Researcher: The site on this PAS domain-containing protein from Parvibaculum mixes hydrophobic side chains with charged ones, mostly arginines. How does a minibinder cover the greasy parts without stranding a charge away from water?

The target sequence is: MAFDDLLMRISNKALRDVAIHWNEARGQRRMPGWSDISPRAIARHLPLIWSWKYDALADVFIGRLAGEEIVQAFGENLRGKTGEEFFKNRGGEVLLARHRRVVTEPAIYHGQGAVFAHARRIVMGERIILPLAEDGEEGDGILGVTIYNFTDAGDDGGTSREDYAAEKGEFIPL

The starting binder, numbered separately, is: MAESALSDEQFERLAERLKALDSDETIDAAFAALSQLLEDARDFGLSKEEVFARLEPFYRKHPGDGVFSVESLFVLFADN

The two are predicted to dock like this:
């Protein structure tokens, strides 16, 4: 799938805006480095933005940044934590495997549906996960944007069972 | 001559802008002002960390809708 086709499938403006900037920042490379990402270009979407550093030798993610809505959704900040530490008790195996594919293949991930499910709480939304590499070749991080639809947040009484529909996502090879 | 040193008034004005985001234009202006303050601070030998530490008390006390934390802005702007 070409990048323009991906942009047409993204429904949320914040995800599109960040994806567009990421694509411009990479130029002719497969992916940009974190240092190529303009803070001013993405700061307007900061509440929805998150990022991890990736140490390929240790195969570990270290939290770099989480916007205020991301912190609110998880109840804690990911900054400075390992991925294993942060996702403990949150279905971490699925999320870490997804992040690992994004950064190592490398590939873009785009998903819609149940973007958060923890302790019987399901939150619907949309996310995009973009790989980063300072050298443009070996992935060393990821940049994510997630929109949460909190209209049914906090209701664990069973009336929102359709909200647990599996996230429908795809990987776009780079 | 108005920018011969970084003043509390400059930080107060930036805090006000960051609390009054109601359109694309005010958002763009707020982040342009932040970028300009960081550039000016560099000229005076202040680190980004010092700028955001000095901004925080004005930001916390300013009335308005606080969409961003100073910490998240610092992480975003300091790592680049």
């Amino acid at each position: 799938m070409a990048f323009d086709d991906l942009l047409m499938r993204i429904s949320n403006k914040a995800l599109r805006d960040v994806a567009i900037h990421w694509n411009e920042a990479r130029g002719q490379r497969r992916m940009p480095g974190w240092s190529d990402i303009s803070p001013r270009a993405i700061a307007r979407h900061l509440p929805l933005i998150w990022s991890w550093k990736y140490d390929a030798l240790a195969d570990v993610f270290i939290g770099r940044l989480a916007g205020e809505e991301i912190v609110q959704a998880f109840g804690e900040n990911l900054r400075g934590k390992t991925g294993e530490e942060f996702f403990k008790n949150r279905g971490g195996e699925v999320l870490l495997a997804r992040h690992r594919r994004v950064v190592t293949e490398p590939a873009i991930y785009h998903g819609q549906g149940a973007v958060f499910a923890h302790a019987r709480r399901i939150v619907m939304g949309e996310r995009i996960i973009l790989p980063l590499a300072e050298d443009g070749e070996e992935g060393d991080g990821i940049l994510g944007v997630t929109i949460y639809n909190f209209t049914d947040a906090g209701d664990d009484g069973g009336t929102s069972r359709e909200d647990y529909a599996a996230e429908k996502g795809e990987f776009i090879p780079l | 001559m108005a920018e011969s040193a970084l003043s509390d008034e400059q930080f107060e004005r930036l805090a006000e802008r960051l609390k009054a985001l109601d359109s694309d234009e005010t958002i763009d202006a707020a982040f342009a002002a932040l970028s300009q303050l960081l550039e000016d601070a560099r000229d005076f030998g202040l680190s980004k960390e010092e700028v955001f530490a000095r901004l925080e008390p004005f930001y916390r006390k300013h009335p308005g809708d606080g969409v961003f934390s100073v910490e998240s802005l610092f992480v975003l702007f300091a790592d680049n």

Modeller: Mainly with its second and fourth helices and the loops flanking the fourth. Every structure and outcome here is a computed view of the interface, with no laboratory measurement behind it.

Researcher: With that binder as the baseline, does F to W at position 31 push predicted affinity up or down?

Modeller: Down. In helix 2, F31 rests against the target's A43, whereas tryptophan only grazes R40. The binder's S69 also loses its hydrogen bonds to the target's E68, so the larger ring may disturb the fit further away.

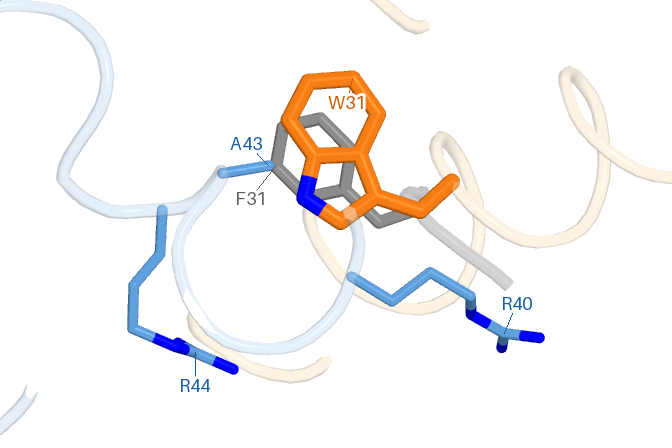
F to W at position 31 near target R40, A43 and R44, with the old side chain gray, the new one orange and target residues blue. Throughout, dashed lines are the polar contacts of just the one model drawn; the text goes by what most predictions agree on, which may be fewer bonds.

Researcher: Say whether this set raises predicted binding: D to E at position 24, D to Q at 28, S to D at 35 and S to Y at 72.

Modeller: It lowers it sharply, leaving no reliable placement. In helix 2, D24 had a salt bridge to the target's R44, while D28 and S35 made only glancing contact. In helix 4, S72 touched target L46 and hydrogen-bonded to E68. Tyrosine may be too bulky there, but no mutation can be singled out.

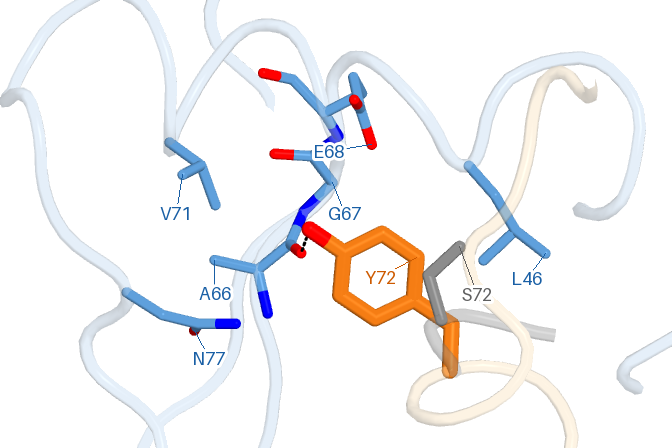
S to Y at position 72, with target L46, A66 and E68.

Researcher: For S to L at position 69, is predicted binding stronger or weaker?

Modeller: Much weaker, and the docking becomes uncertain. This loop serine bonds to the target's E68 through both backbone and side chain. Leucine has no hydroxyl to offer the carboxylate, which plausibly explains the loss.

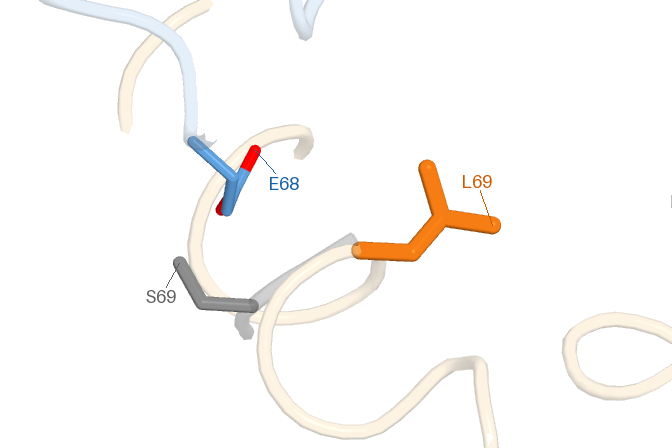
S to L at position 69, overlaid on the baseline pose beside target E68.

Researcher: Does S to P at position 69 make a better or worse binder in the prediction?

Modeller: A far worse one. Proline has neither the hydroxyl nor a backbone NH, and it merely brushes the target's E68. Both replacements suggest that this acid needs serine's hydrogen bonding.

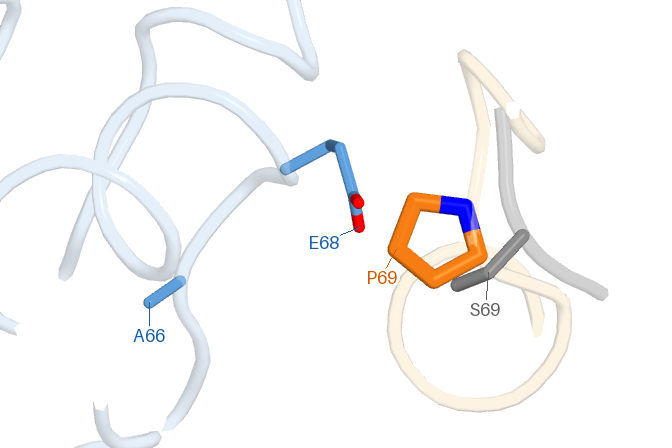
S to P at position 69, with target A66 and E68.

Researcher: Which way does L to M at position 76 move computed affinity?

Modeller: Down. From helix 4, L76 nestles among the target's W34, P39, I42, A43 and L46. Methionine reaches L65 but gives up W34 and A43. The binder's F68 also leaves target P47, and S69 loses its bonds to E68. A branched side chain seems to fill this patch better than a slender, flexible one.

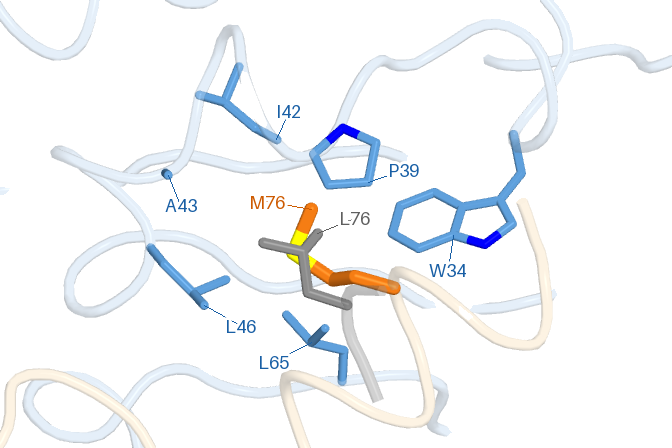
L to M at position 76, among target W34, P39, I42, A43, L46 and L65.

Researcher: Does predicted binding rise with S to E at position 35, D to K at 65, V to A at 75 and N to H at 80?

Modeller: It does, and this design becomes the baseline. The binder's E35 forms a salt bridge with target R40, which serine hardly reached. The terminal H80 keeps asparagine's contacts with target P39 and the I37 backbone, bonds to the W34 backbone, and lies against W34 and S35. In helix 4, A75 still meets target L65 and R79, though F77 leaves A43. Binder loop position 65 makes no lasting contact either way. The salt bridge and histidine are plausible contributors, but neither is isolated.

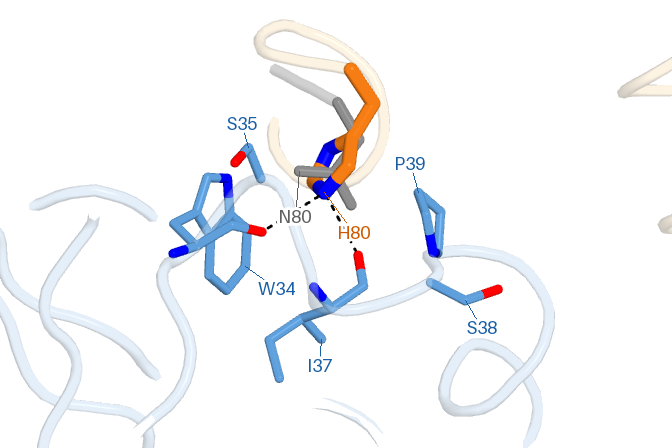
N to H at position 80, with target W34, S35, I37 and P39.

Researcher: Is binding predicted to be stronger or weaker with F to Y at position 31, E to Q at 35, A to M at 75 and F to Y at 77?

Modeller: Far weaker, with no dependable binding arrangement. Glutamine removes the charge that paired with target R40. The tyrosines add hydroxyls to rings that sat against target A43 and P39, and methionine adds bulk by L65 and R79. Any of these could be responsible.

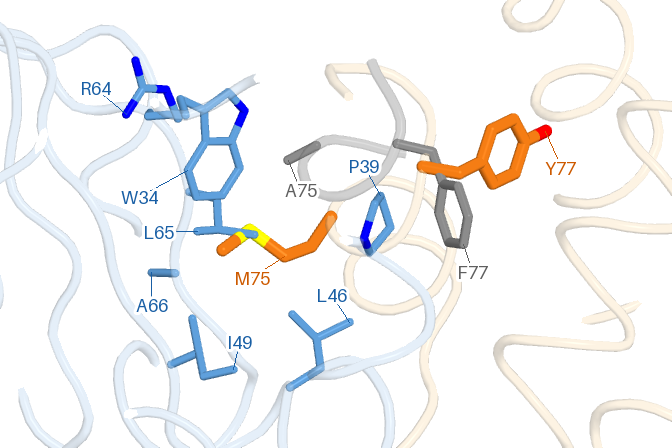
A to M at position 75 and F to Y at 77, overlaid on the baseline pose near target W34, P39, L46 and L65.

Researcher: On this baseline, is L to M at position 76 expected to give a better or worse binder?

Modeller: A worse one. Leucine now reaches the target's L65 already, so methionine adds no partner and again loses W34. A hydrogen bond from binder E71 to target N77 goes too. In both backgrounds, hydrophobicity alone appears insufficient.

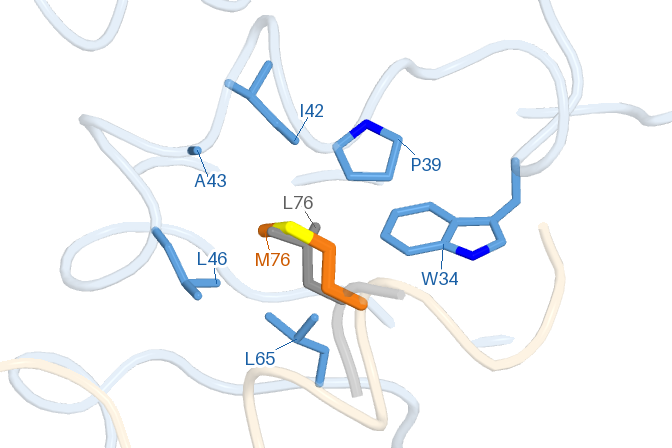
L to M at position 76, with target W34, P39, I42, L46 and L65.

Researcher: Does predicted affinity go up or down with I to Y at position 27, V to K at 67, F to V at 74 and L to Q at 76?

Modeller: Steeply down, and the binder finds no convincing position. I27 in helix 2 lay against target R44, the loop's V67 against P47, and F74 in helix 4 just reached R79. A polar amide in L76's hydrophobic patch is a natural suspect, though the other mutations may share the blame.

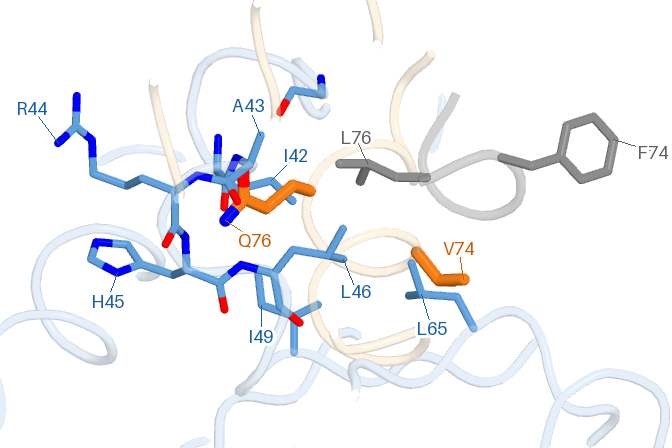
L to Q at position 76 and F to V at 74, overlaid on the baseline pose near target P39, I42, L46 and L65.

Researcher: Say whether L to D at position 76 alone raises computed binding.

Modeller: It doesn't; binding falls steeply and no trustworthy complex emerges. Aspartate is shorter than leucine and charged. Burying it among the target's W34, I42, L46 and L65 would probably strip away its water with little in return.

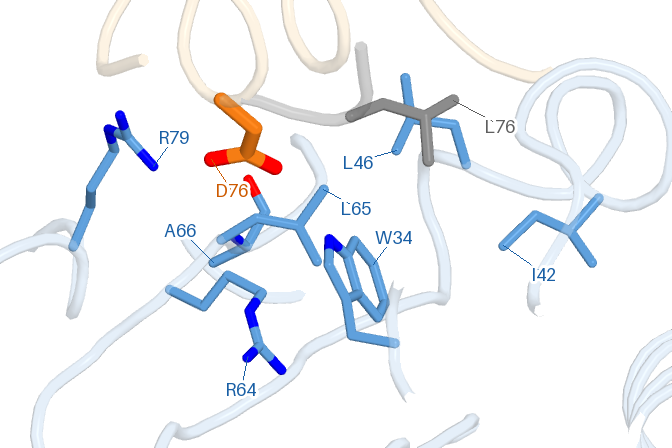
L to D at position 76, overlaid on the baseline pose near target W34, I42, L46 and L65.

Researcher: Pick the word for predicted binding with L to I at position 73: stronger or weaker?

Modeller: Weaker, by a wide margin, with the placement in doubt. L73 only skims the target's L46 in this baseline, so contacts don't explain it. Isoleucine branches next to the backbone, which could unsettle helix 4 or the binder's core.

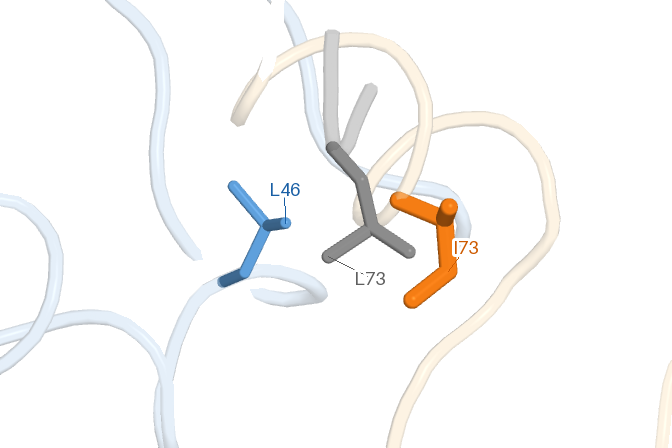
L to I at position 73, overlaid on the baseline pose beside target L46.

Researcher: Is the predicted binder better or worse with A to E at position 78?

Modeller: Better, so this is the new baseline. Near the end of helix 4, alanine scarcely reached the target's R79, while glutamate has the length and charge to form a salt bridge. That probably drives the gain. Elsewhere, binder D28 gains a backbone hydrogen bond with target R40, and binder E71 loses its bond to N77.

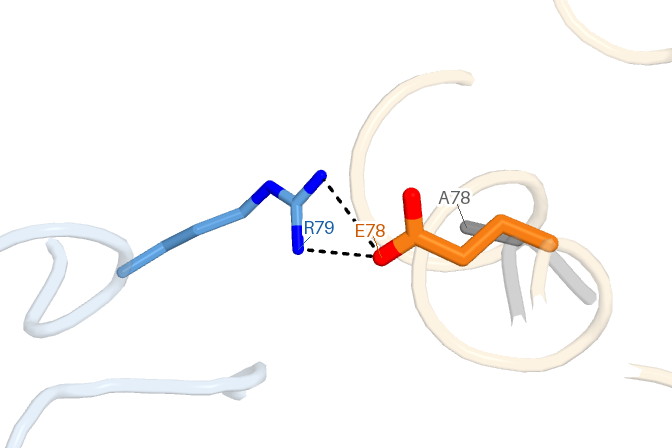
A to E at position 78, with target R79.

Researcher: Does F to L at position 68 send modelled affinity up or down?

Modeller: Down. This loop phenylalanine spans the target's L46 and P47, and leucine keeps only L46. Binder S69 and S72 lose packing and D28 loses its backbone bond, although F31 gains contact with target R40. The broad ring may help seat the loop.

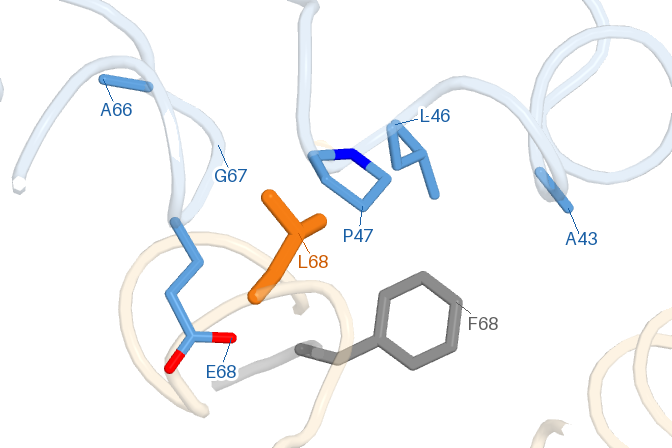
F to L at position 68, with target L46, P47 and E68.

Researcher: Is binding expected to rise with D to Q at position 24, E to A at 35, S to Q at 72 and A to W at 75?

Modeller: No, it drops greatly. The salt bridges from positions 24 and 35 to target R44 and R40 vanish, and the binder shifts. W75 spreads across the target's hydrophobic patch and Q72 bonds to the L46 backbone, but binder I27 and D28 lose their hold on the arginines. The new contacts apparently cannot compensate, though the individual effects are inseparable.

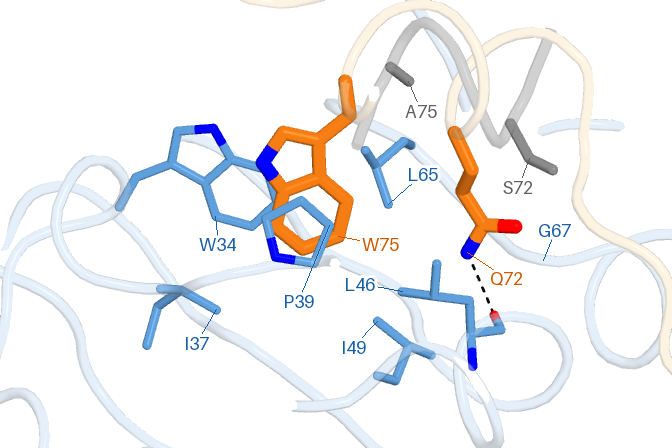
A to W at position 75 and S to Q at 72, with target W34, I37, P39, L46 and L65.

Researcher: Stronger or weaker predicted binding for I to W at position 27?

Modeller: Stronger, and the baseline takes this mutation. Isoleucine met only the target's R44, while tryptophan covers A43 too, and a flat indole generally suits arginine. Binder F31 also gains contact with R40. These gains seem to outweigh losing the salt bridge from D28 to R44, along with the packing of binder E35 against R40 and F68 against P47.

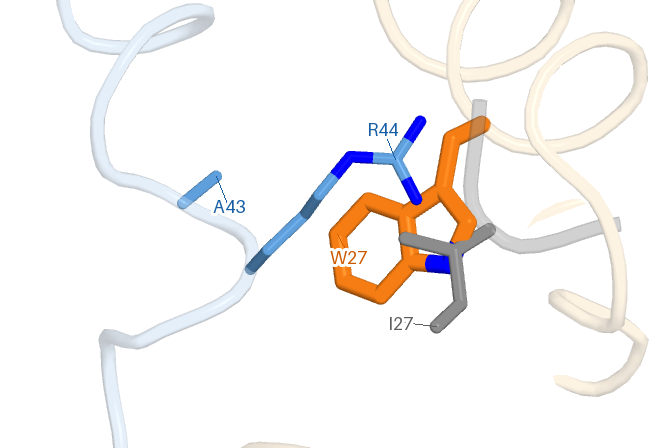
I to W at position 27, with target A43 and R44.

Researcher: Does the prediction make H to F at position 80 a better or worse binder?

Modeller: Much worse. Phenylalanine still lies against the target's W34, S35 and P39, but its ring cannot replace histidine's hydrogen bonds to the W34 and I37 backbone. Binder D79 picks up W34, yet S69 and S72 lose their bonds to target E68. Polar anchoring at this end may help align the whole helix.

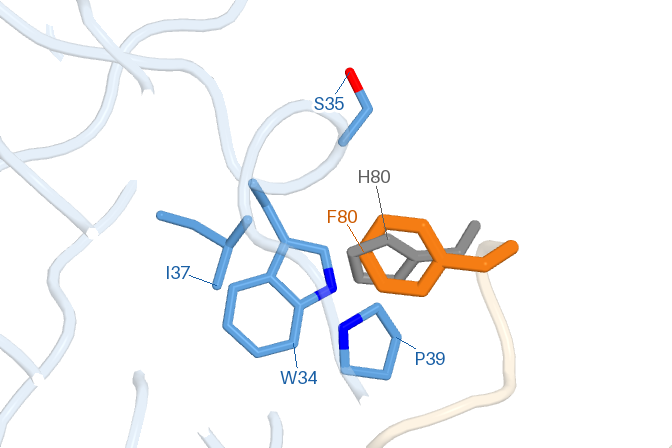
H to F at position 80, with target W34, S35, I37 and P39.

Researcher: Up or down in predicted affinity for L to V at position 73?

Modeller: Far down, with no credible docking. Leucine's faint contact with target L46 again explains little. Valine shares isoleucine's early branching, so both results suggest a need within the binder's own fold.

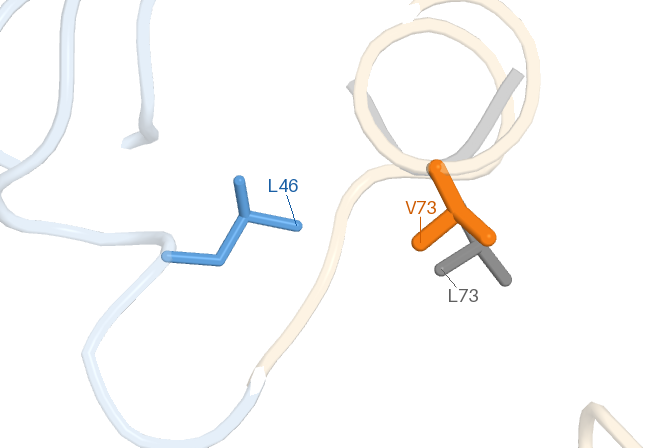
L to V at position 73, overlaid on the baseline pose beside target L46.

Researcher: Which design is best overall?

Modeller: The one that adds W27, E35, K65, A75, E78 and H80 to the starting binder. It is predicted to bind far better than the start, with a confidently modelled interface.

Its sequence is: MAESALSDEQFERLAERLKALDSDETWDAAFAALEQLLEDARDFGLSKEEVFARLEPFYRKHPGKGVFSVESLFALFEDH

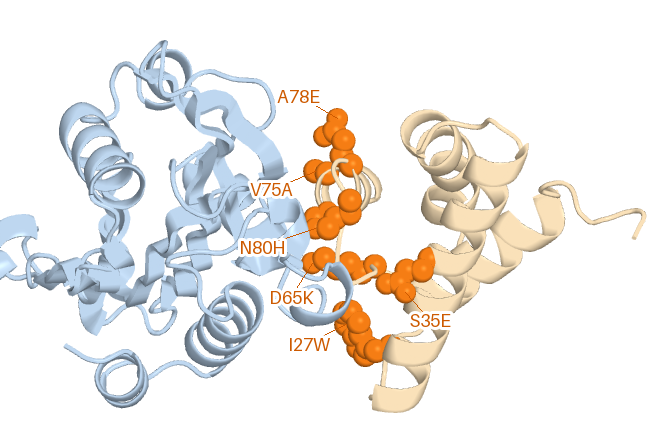
The whole final complex, with the target pale blue, the binder pale orange and the side chains that differ from the start as orange spheres.

Researcher: So what does this target want from a binder?

Modeller: The predictions favor a hydrophobic center with polar anchors around it. Binder L76 fills the patch around target W34, P39, I42 and L46, flanked by A75 and F77. Aromatics suit binder positions 27, 31 and 68: tryptophan at 27, phenylalanine at the other two. Acids at 24, 35 and 78 meet target R44, R40 and R79, though only the gain at 78 is isolated. Serines at 69 and 72 hold target E68, and histidine at 80 bonds to the target's backbone.

They disfavor methionine or aspartate at binder position 76, tryptophan at 31, leucine at 68, and side chains that cannot hydrogen-bond at 69 or 80. They also argue against isoleucine or valine at 73, however little that leucine touches the target.